Mutating an antibody Fv against a PPC domain-containing protein

The target, a PPC domain-containing protein from Actinomycetes (possibly one domain of it): MIVFEVLSGELVDGLSRQAAEAGITDAAIVSLIGAADSFTVSTMPEGDALKDNITKYDLPGEMTGTGEIRNGLVHLHVVMGVEGDRAIAGHLHESVIGTHFARAYAIPTA

The starting antibody Fv: VH: EVQLVESGGSVVQPGRALRLSCAASGITAYRYPTYWVRQAPGKGLEWLGVIKAFSDPTYYADSVKGRFTISRDNSKNTLYLQMNSLRIEDTAVYYCAKDGVRIEGTDTAEFVWGQGTTVTVSS VL: QSVLTQPRSVSGSPGQSVTISCTGTSSDVEDLNYVSWYQQHPGKAPKFMIYDVSKRASGVPDRFSGSKSGNTASLIISGLQAEDEADYYCSSYTKKNQEVFGGGTQLTVL

Predicted starting complex, target first:
């Protein structure tokens, strides 16, 4: 099991760079934990599972997630805990790490 | 500022192939859906296809399915439209576009279109 | 046959309101929940005006609005100005995760 940590910058790029440096092109991300200063997620519209509703949130969130690395690209699904005890979930398109950290626990699959 | 710049349009004979490029700047292209649209002279807009974020599924209009392929080179931040078996009716201006990202708490979103590249298919 | 039908042309005088319709004519078209509207001046690339039926793209004046009822979406332009003279296209998704454009409407400002 390999642990990738991002302390600053964009999370998906940071994880992708570390996976490439470790020679990992395919993996399961079995746990993602941390916090983001901002994040962008997509969800599906109620009437169309193939369409993406992409929304940027300029607010901090407590991060929980899982994902994969496939052909060198990081793919994350998250639940972000935000003010008001709300949860915002979806496919993570980008996330800015700065105040805290993000840590991904990965198991190579190929 | 986000910009998309198409290139590779030219005059080609029917039956030939041509690859168009869409160079992105100001964003990391693989994180957002990107699509191609064309407009034949004096005609309306025609959606051609989309590559979803993270290079997962691609979807195509029936008129070009099997002949056109959308791909992305993430190291160059560039998308491609590979056009095979070109026909006279493929003559058009070809645009690439990025889907909008909504900003929570507002009714606004940012959309980006390129300025287009011209393909002429003639004998 | 286009699955989205628009009138070929509409006209109005400065200061008036005009409505451009976009009607789904096939069961393959979604319930028009994600209709977009585009403006195109001659020789120029199209510009996004409205997304998700009624939401304005960034930088679009609030005199442009969108709505739908049943299988018909509408673009409403109030306070018509000479610069609004252009071609207008609607688009929507099909059940095959394809997008289709209407045939376009030429707006003339008299």
């Amino acid at each position: 099991m390999i642990v990738f940590e991002v302390l600053s910058g964009e999370l998906v790029d940071g994880l992708s760079r570390q996976a490439a440096e470790a020679g990992i092109t395919d993996a399961a991300i079995v746990s993602l934990i941390g916090a983001a200063d901002s994040f962008t997620v997509s969800t599906m519209p109620e009437g169309d599972a193939l369409k993406d509703n992409i929304t940027k949130y300029d607010l901090p969130g407590e991060m929980t997630g899982t994902g994969e690395i496939r052909n060198g690209l990081v793919h994350l699904h998250v639940v972000m805990g935000v003010e008001g005890d709300r949860a915002i979930a979806g496919h993570l398109h980008e996330s800015v790490i700065g105040t805290h950290f993000a840590r991904a626990y990965a198991i190579p699959t190929a | 500022e986000v910009q998309l710049v198409e290139s590779g349009g030219s005059v080609v004979q029917p039956g030939r192939a041509l690859r168009l490029s869409c160079a992105a700047s100001g964003i990391t292209a693989y994180r957002y859906p990107t699509y191609w649209v064309r407009q034949a002279p004096g005609k309306g807009l025609e959606w051609l296809g989309v590559i979803k974020a993270f290079s997962d599924p691609t979807y195509y209009a029936d008129s070009v399915k099997g002949r056109f392929t959308i791909s992305r080179d993430n190291s160059k931040n560039t998308l491609y439209l590979q056009m095979n078996s070109l026909r006279i009716e493929d003559t058009a201006v070809y645009y690439c576009a990025k889907d909008g990202v909504r900003i929570e708490g507002t009714d606004t979103a940012e959309f980006v279109w390129g300025q287009g590249t011209t393909v002429t298919v003639s004998s | 046959q286009s699955v989205l039908t628009q009138p070929r042309s509409v006209s109005g005088s400065p200061g008036q309101s005009v409505t451009i319709s976009c009607t789904g004519t096939s069961s393959d078209v979604e319930d028009l929940n994600y209709v977009s509207w585009y403006q195109q001046h001659p020789g120029k690339a199209p510009k996004f005006m409205i997304y998700d039926v009624s939401k304005r793209a960034s930088g679009v004046p609030d005199r442009f609005s969108g709505s739908k009822s049943g299988n018909t979406a509408s673009l409403i332009i109030s306070g018509l100005q000479a610069e609004d003279e252009a071609d207008y296209y609607c688009s929507s998704y099909t059940k095959k995760n394809q997008e289709v454009f209407g045939g376009g409407t030429q707006l003339t400002v008299l």

Binder residues carry the label VH or VL and are numbered sequentially along each chain, not by an antibody scheme. At the start, CDR-H3 runs along a target strand, hydrogen bonding backbone to backbone with target Ile54 and Lys56. CDR-H1 meets target Val12, His93 and the acidic Glu10, Asp13 and Glu94. CDR-H2 reaches target His91, His93 and Asp52, while VL covers the target loop bearing Pro45, Leu50 and Lys51.

All structures and binding outcomes here are computed, not measured. Each step is compared with the baseline, the best design so far, and only improvements are carried forward.

1. Is the binder predicted to bind better with VH Tyr59 to Glu and VL Tyr93 to Gln? Result: No, about the same. VH Tyr59 only grazes target Leu50, and Glu makes no lasting contact. VL Tyr93 rests against target Lys51, whereas Gln just brushes that loop. The salt bridge from VH Lys52 to target Asp52 also goes, so these contacts appear dispensable. The baseline stays.

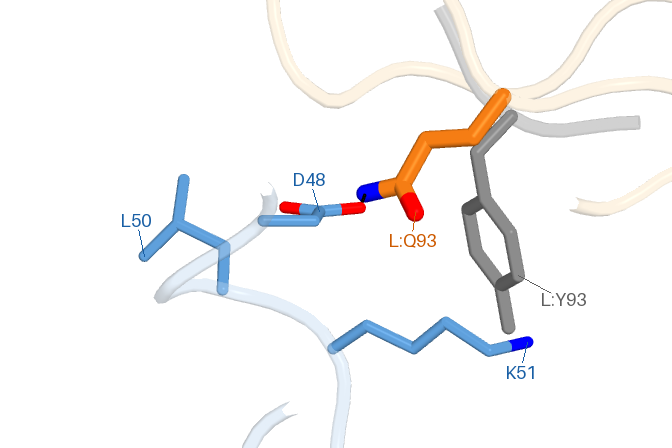
VL Tyr93 to Gln, with the old side chain gray, the new one orange, and target Asp48, Leu50 and Lys51 blue. Dashes in these pictures mark polar contacts in a single prediction; some don't hold up in repeat predictions, and the text doesn't count them.

2. Do VH Ile27 to Tyr and VH Asp99 to Glu help or hurt predicted binding? Result: They help. Neither residue at VH 27 holds a target contact, but VH Glu99, a methylene longer than Asp, reaches target Ile54. VH Tyr32 also settles against target Ile54 and His93. The added reach is a plausible cause, although the mutations are not tested apart. Both enter the baseline.

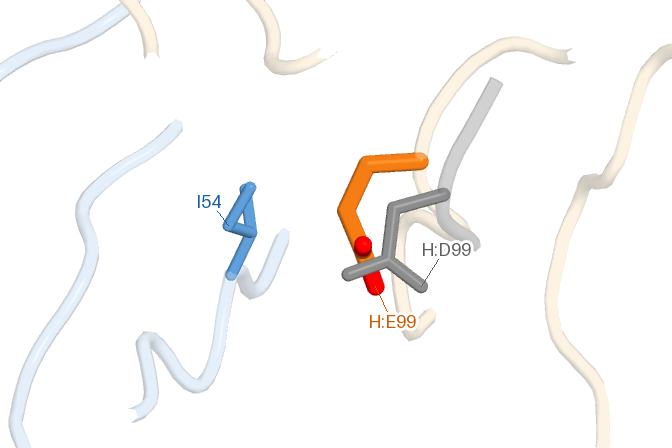
VH Asp99 to Glu beside target Ile54.

3. Do VH Lys52 to His and VH Ser55 to Thr improve modelled binding? Result: No, they make it worse. VH Lys52 forms a salt bridge with target Asp52 and a hydrogen bond to the backbone of target Leu50. His, shorter and mostly uncharged, hardly reaches either. VH Thr55 loses the serine's faint contact with target Arg70 and Leu73. Either change could contribute, and neither is kept.

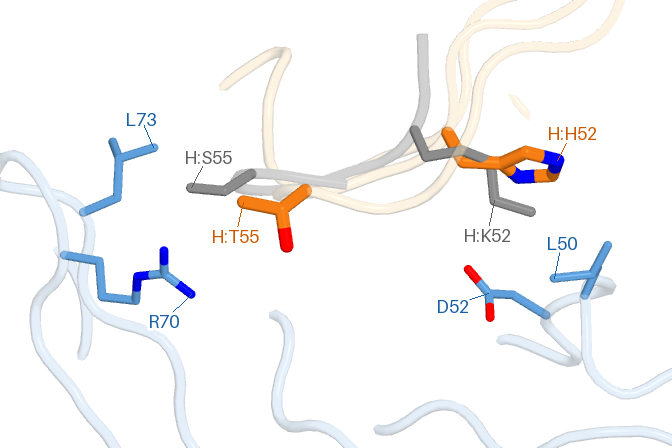
VH Lys52 to His and VH Ser55 to Thr, with target Leu50, Asp52, Arg70 and Leu73.

4. Is binding expected to be better with VH Tyr30 to Gly and VL Tyr34 to Ile? Result: No, worse. VH Tyr30 hydrogen bonds to target Ser16 and leans on target Leu73, and Gly has no side chain to do either. VL Ile34 preserves the packing against target Pro45 and Lys51. This points to VH 30 as the likelier cause, without isolating it.

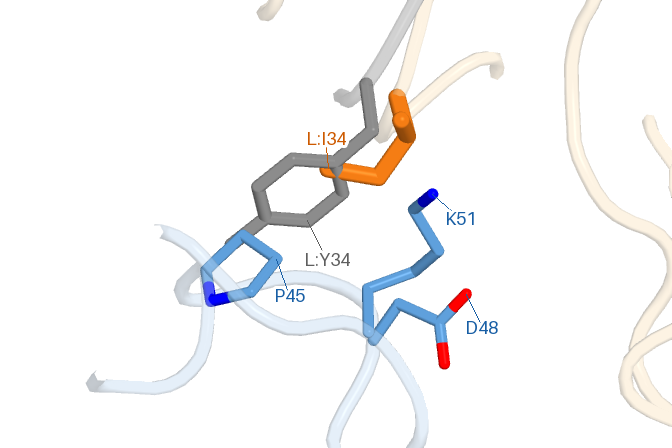
VL Tyr34 to Ile near target Pro45, Asp48 and Lys51, with the old binder laid onto the new pose.

5. In the model, do VH Pro33 to Tyr and VL Lys95 to Val help or hurt? Result: They hurt. VH 33 trades nonpolar contact with target Ile54 for a hydrogen bond to target Asp52, while VH Lys52 loses its salt bridge and VH Arg102 its packing against target Asn53. VL 95 has no steady contact in either form. The bulky tyrosine may disturb its neighbours, though the VL mutation could share the blame.

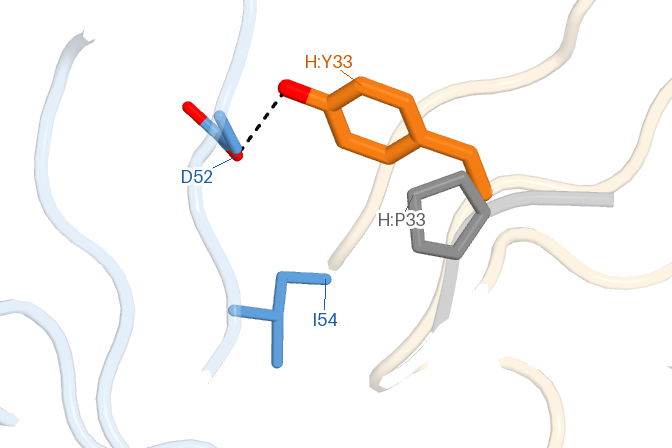
VH Pro33 to Tyr with target Asp52 and Ile54.

6. Does VH Arg31 to Ser improve predicted binding? Result: Yes. The gain comes despite the loss of the arginine's salt bridges to target Glu10, Asp13 and Glu94. Ser keeps the hydrogen bond from its own backbone to target His93, and now also lies against that histidine and bonds to its backbone. Next door, VH Tyr30 gains packing with target Val12 and a hydrogen bond to the backbone of target Val74. A small residue probably lets the loop seat more closely, and surface salt bridges often yield little because water competes for the charges. VH Ser31 joins the baseline.

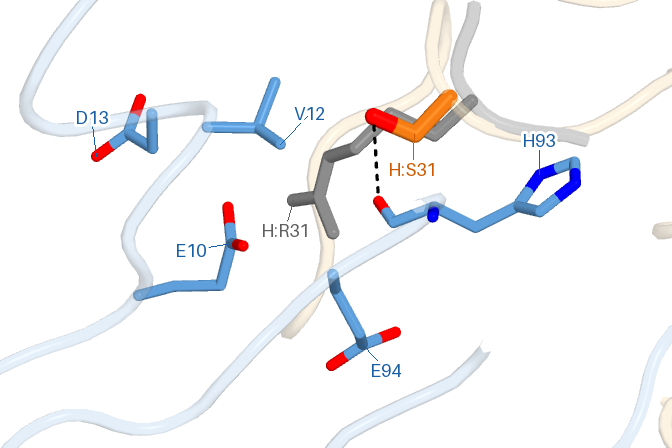
VH Arg31 to Ser among target Glu10, Val12, Asp13, His93 and Glu94.

7. Is the binder predicted to bind better with VH Gly100 to Met and VL Glu99 to Leu? Result: Yes, better. VH 100 only skims target Ile54 before and after, and VL 99 makes no stable target contact. VL Asn97 gains a hydrogen bond to the backbone of target Leu50, but CDR-H3 sheds some packing. The contacts do not explain the improvement. Both mutations are carried forward.

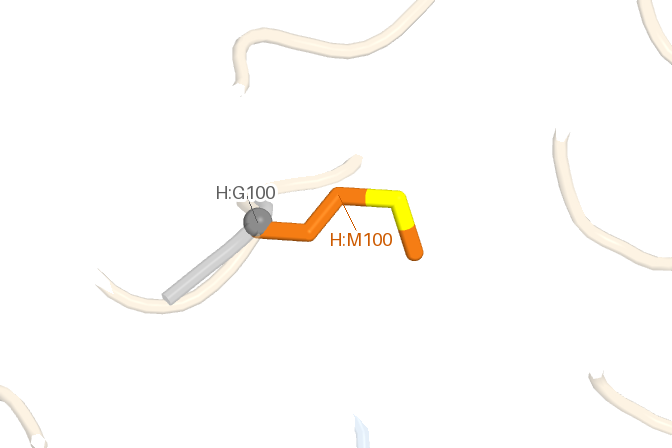
VH Gly100 to Met, with no target residue near enough to draw.

8. Do VH Arg102 to Lys and VL Tyr93 to Pro help or hurt computed binding? Result: They hurt. VH Lys102 retains the backbone pairing with target Ile54 and Lys56, and hydrogen bonds to target Asn53 where Arg packs against it. VL Pro93 abandons target Lys51, and VL Asn97 loses its bond to target Leu50. Since Gln at VL 93 is tolerated in step 1, proline may be distorting CDR-L3, though losing the arginine may also matter.

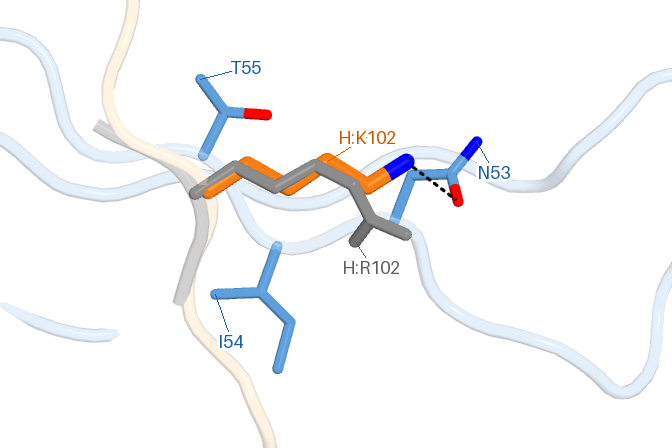
VH Arg102 to Lys along target Asn53, Ile54 and Thr55.

9. Do VH Phe54 to Ile and VL Asn97 to Asp improve modelled binding? Result: Yes. VH Phe54 touches target Val74, His75 and His91. The smaller Ile keeps only His75, and VH Tyr30 now packs against target Val74, perhaps using room the ring has vacated. VL Asp97 stays against target Leu50 and Lys51 but cannot donate the hydrogen bond that Asn makes. This step alone cannot divide the credit, and both enter the baseline.

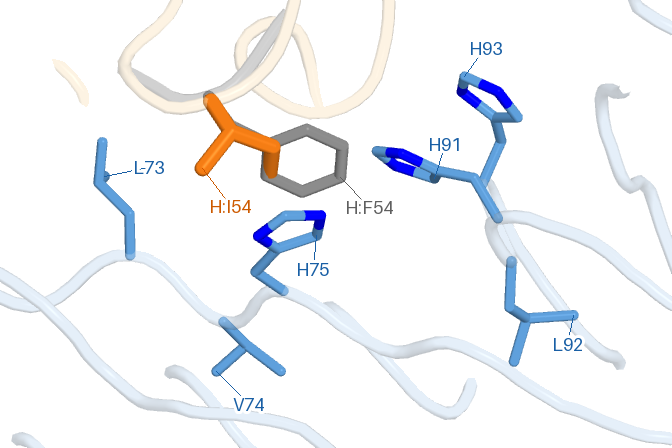
VH Phe54 to Ile facing target Leu73 through His75 and His91 through His93.

10. Is binding expected to be better with VH Ser31 to Met and VL Tyr34 to Ser? Result: No, worse. VH Met31 adds packing with target Val12 and His93 but lacks the hydroxyl that bonds to the His93 backbone, and VH Tyr30 loses target Val12. VL Ser34 gives up the tyrosine's hold on target Pro45, Lys51 and Asn53, leaving a faint touch on Lys51. Either loss could account for the decline.

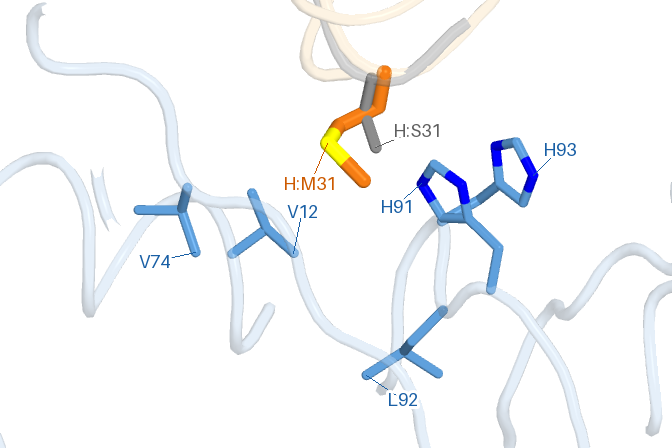
VH Ser31 to Met near target Val12, Val74 and His91 through His93.

11. In the model, do VH Arg102 to Leu and VL Tyr34 to Phe help or hurt? Result: They hurt. VH Leu102 maintains the backbone pairing, and VL Phe34 still covers target Pro45 and Lys51. Both, however, let go of target Asn53: Leu no longer packs against it, and Phe has no hydroxyl to bond with it. That suggests Asn53 is worth holding, without showing which contact matters more.

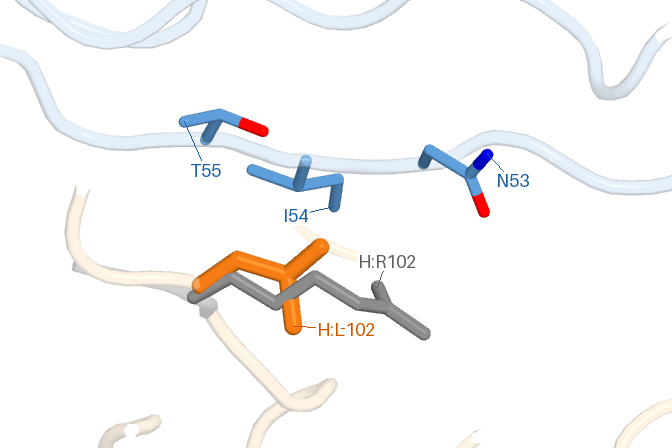
VH Arg102 to Leu beside target Asn53, Ile54 and Thr55.

12. Do VH Ser31 to Ile and VH Val101 to Gln improve predicted binding? Result: No, they make it far worse. Like Met, VH Ile31 touches target Val12 and His93 but forfeits the serine's side-chain hydrogen bond. VH Gln101 still meets target Ile54 and Lys56, now placing a polar amide where valine offers a nonpolar surface. Packing with target Asn53, Leu73 and Val74 is lost elsewhere, so both loops may fit less well.

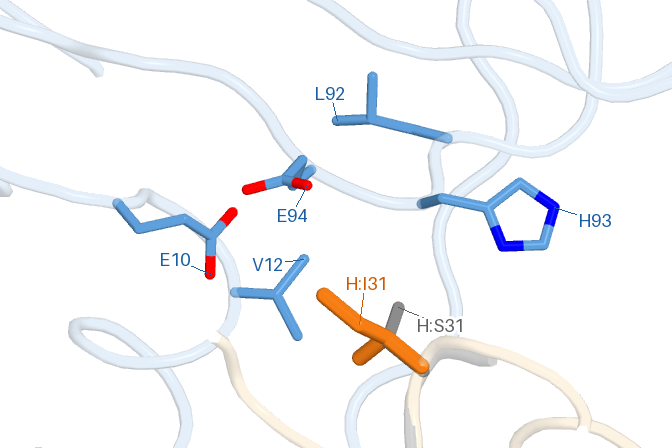
VH Ser31 to Ile with target Glu10, Val12 and Leu92 through Glu94.

13. Is the binder predicted to bind better with VH Thr28 to Ser and VL Lys95 to Arg? Result: No, worse. Both positions make only glancing contacts, VH 28 around target Asp13 and VL 95 shifting from target Leu50 to Asp48. The cost may be indirect, since VH Tyr30 loses its grip on target Val74 and the framework residue VH Asn74 parts from target Leu73.

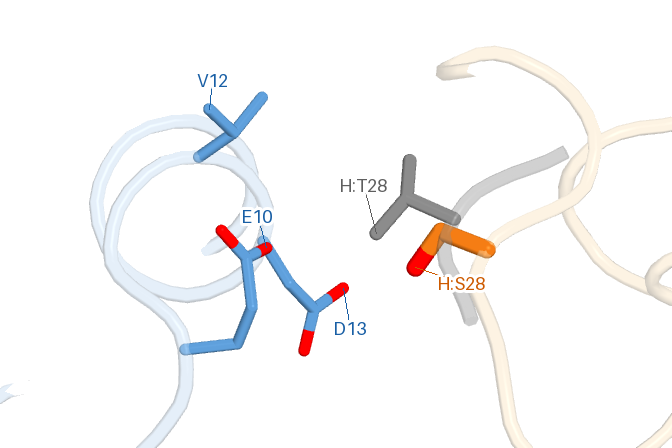
VH Thr28 to Ser near target Glu10, Val12 and Asp13.

14. Do VH Ile103 to Tyr and VH Glu104 to Pro help or hurt computed binding? Result: They hurt badly. In the baseline, VH Ile103 just brushes target Lys56 and Asp58, while VH Glu104 pairs with the backbone of target Lys56 and rests on target Tyr57. The variant cannot be placed reliably, so its contacts are unknown. Proline lacks an amide hydrogen and constrains the backbone, which could break the pairing, but the larger tyrosine may also interfere.

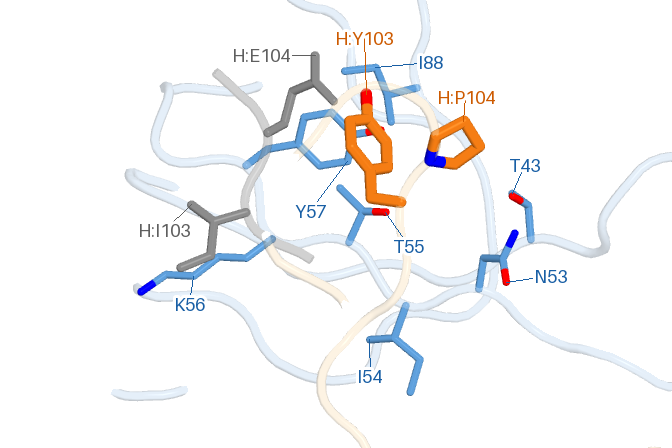
VH Ile103 to Tyr and VH Glu104 to Pro, laid onto the earlier design's pose, with target Thr43, Asn53 through Tyr57 and Ile88.

15. Do VH Ile54 to His and VH Val101 to Gln improve modelled binding? Result: No, they make it far worse. VH His54 adds contact with target His91 and His93, including a hydrogen bond to His91, yet the binder's packing with target Leu73 and Val74 disappears. VH Gln101 keeps target Ile54 but loses Lys56. Sharing a large drop with step 12 makes this glutamine the leading suspect, although it is not tested alone.

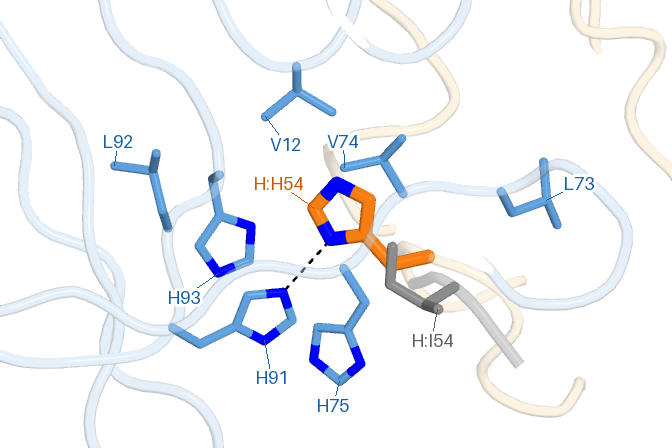
VH Ile54 to His facing target Val12, Leu73 through His75 and His91 through His93.

16. Is binding expected to be better with VH Tyr30 to Asn? Result: No, far worse. The tyrosine lies against target Val12, Leu73 and Val74 and hydrogen bonds to target Ser16 and the Val74 backbone. Asn scarcely reaches target Leu73, which VH Asn74 also releases. This lone mutation shows that the position matters, probably because it takes a long aromatic side chain to cover the nonpolar patch and reach its polar partners.

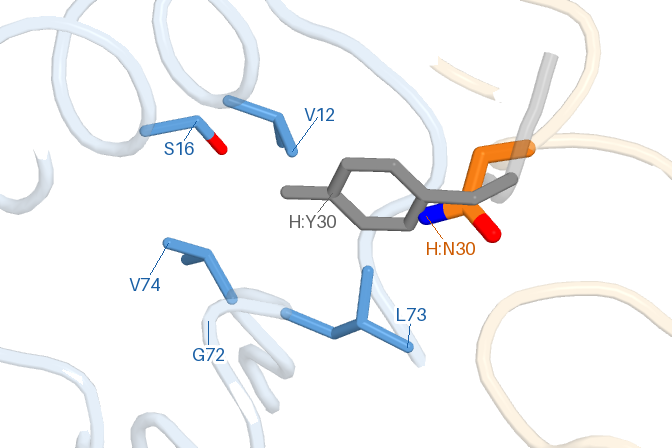
VH Tyr30 to Asn among target Val12, Ser16 and Gly72 through Val74.

17. Does VL Asp97 to Asn help or hurt predicted binding? Result: Neither. Asn restores the hydrogen bond to the backbone of target Leu50, and both residues sit against target Leu50 and Lys51. Because this undoes part of step 9 with little effect, that gain most likely comes from VH Phe54 to Ile. The baseline keeps Asp.

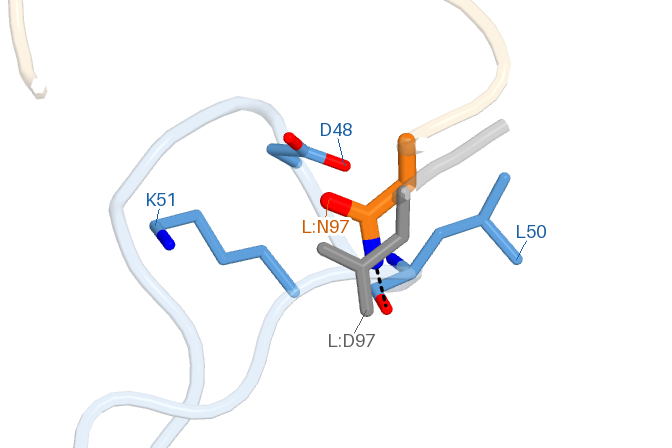
VL Asp97 to Asn beside target Asp48, Leu50 and Lys51.

The best design overall is the baseline reached in step 9: VH: EVQLVESGGSVVQPGRALRLSCAASGYTAYSYPTYWVRQAPGKGLEWLGVIKAISDPTYYADSVKGRFTISRDNSKNTLYLQMNSLRIEDTAVYYCAKEMVRIEGTDTAEFVWGQGTTVTVSS VL: QSVLTQPRSVSGSPGQSVTISCTGTSSDVEDLNYVSWYQQHPGKAPKFMIYDVSKRASGVPDRFSGSKSGNTASLIISGLQAEDEADYYCSSYTKKDQLVFGGGTQLTVL

It carries VH Ile27 to Tyr, Arg31 to Ser, Phe54 to Ile, Asp99 to Glu and Gly100 to Met, with VL Asn97 to Asp and Glu99 to Leu. It is predicted to bind far better than the start, and its interface is modelled with confidence.

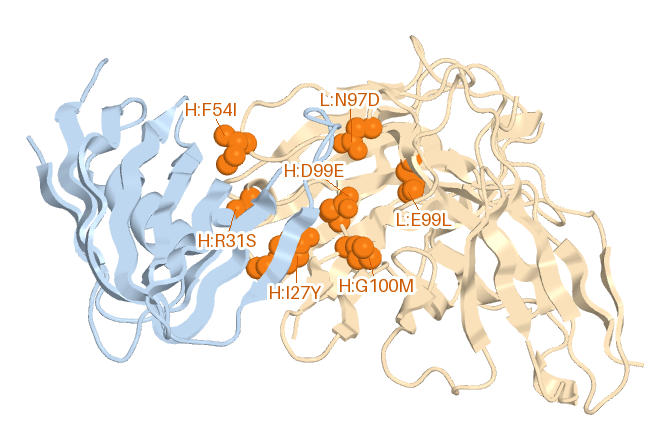
The whole final complex, with the target pale blue, the binder pale orange and side chains that differ from the start as orange spheres.

Against this target, the predictions favor a tyrosine at VH 30 to cover target Val12, Leu73 and Val74. Beside it they favor a small hydrogen-bonding serine at VH 31, against target His93, and isoleucine over a ring at VH 54, against target His75. In CDR-H3 they favor backbone pairing from VH Arg102 and Glu104 to the target strand, with VH Glu99 and a nonpolar VH Val101 against target Ile54. VH Arg102 and VL Tyr34 together hold target Asn53, while VL 97 accepts Asn or Asp.

The predictions argue most directly against shortening VH Tyr30, and against choosing Arg at VH 31 for its salt bridges. On the weaker evidence of paired mutations, they also discourage larger nonpolar residues at VH 31, Tyr at VH 33, Gln at VH 101, proline at VH 104 or VL 93, and replacing VH Arg102 or VL Tyr34.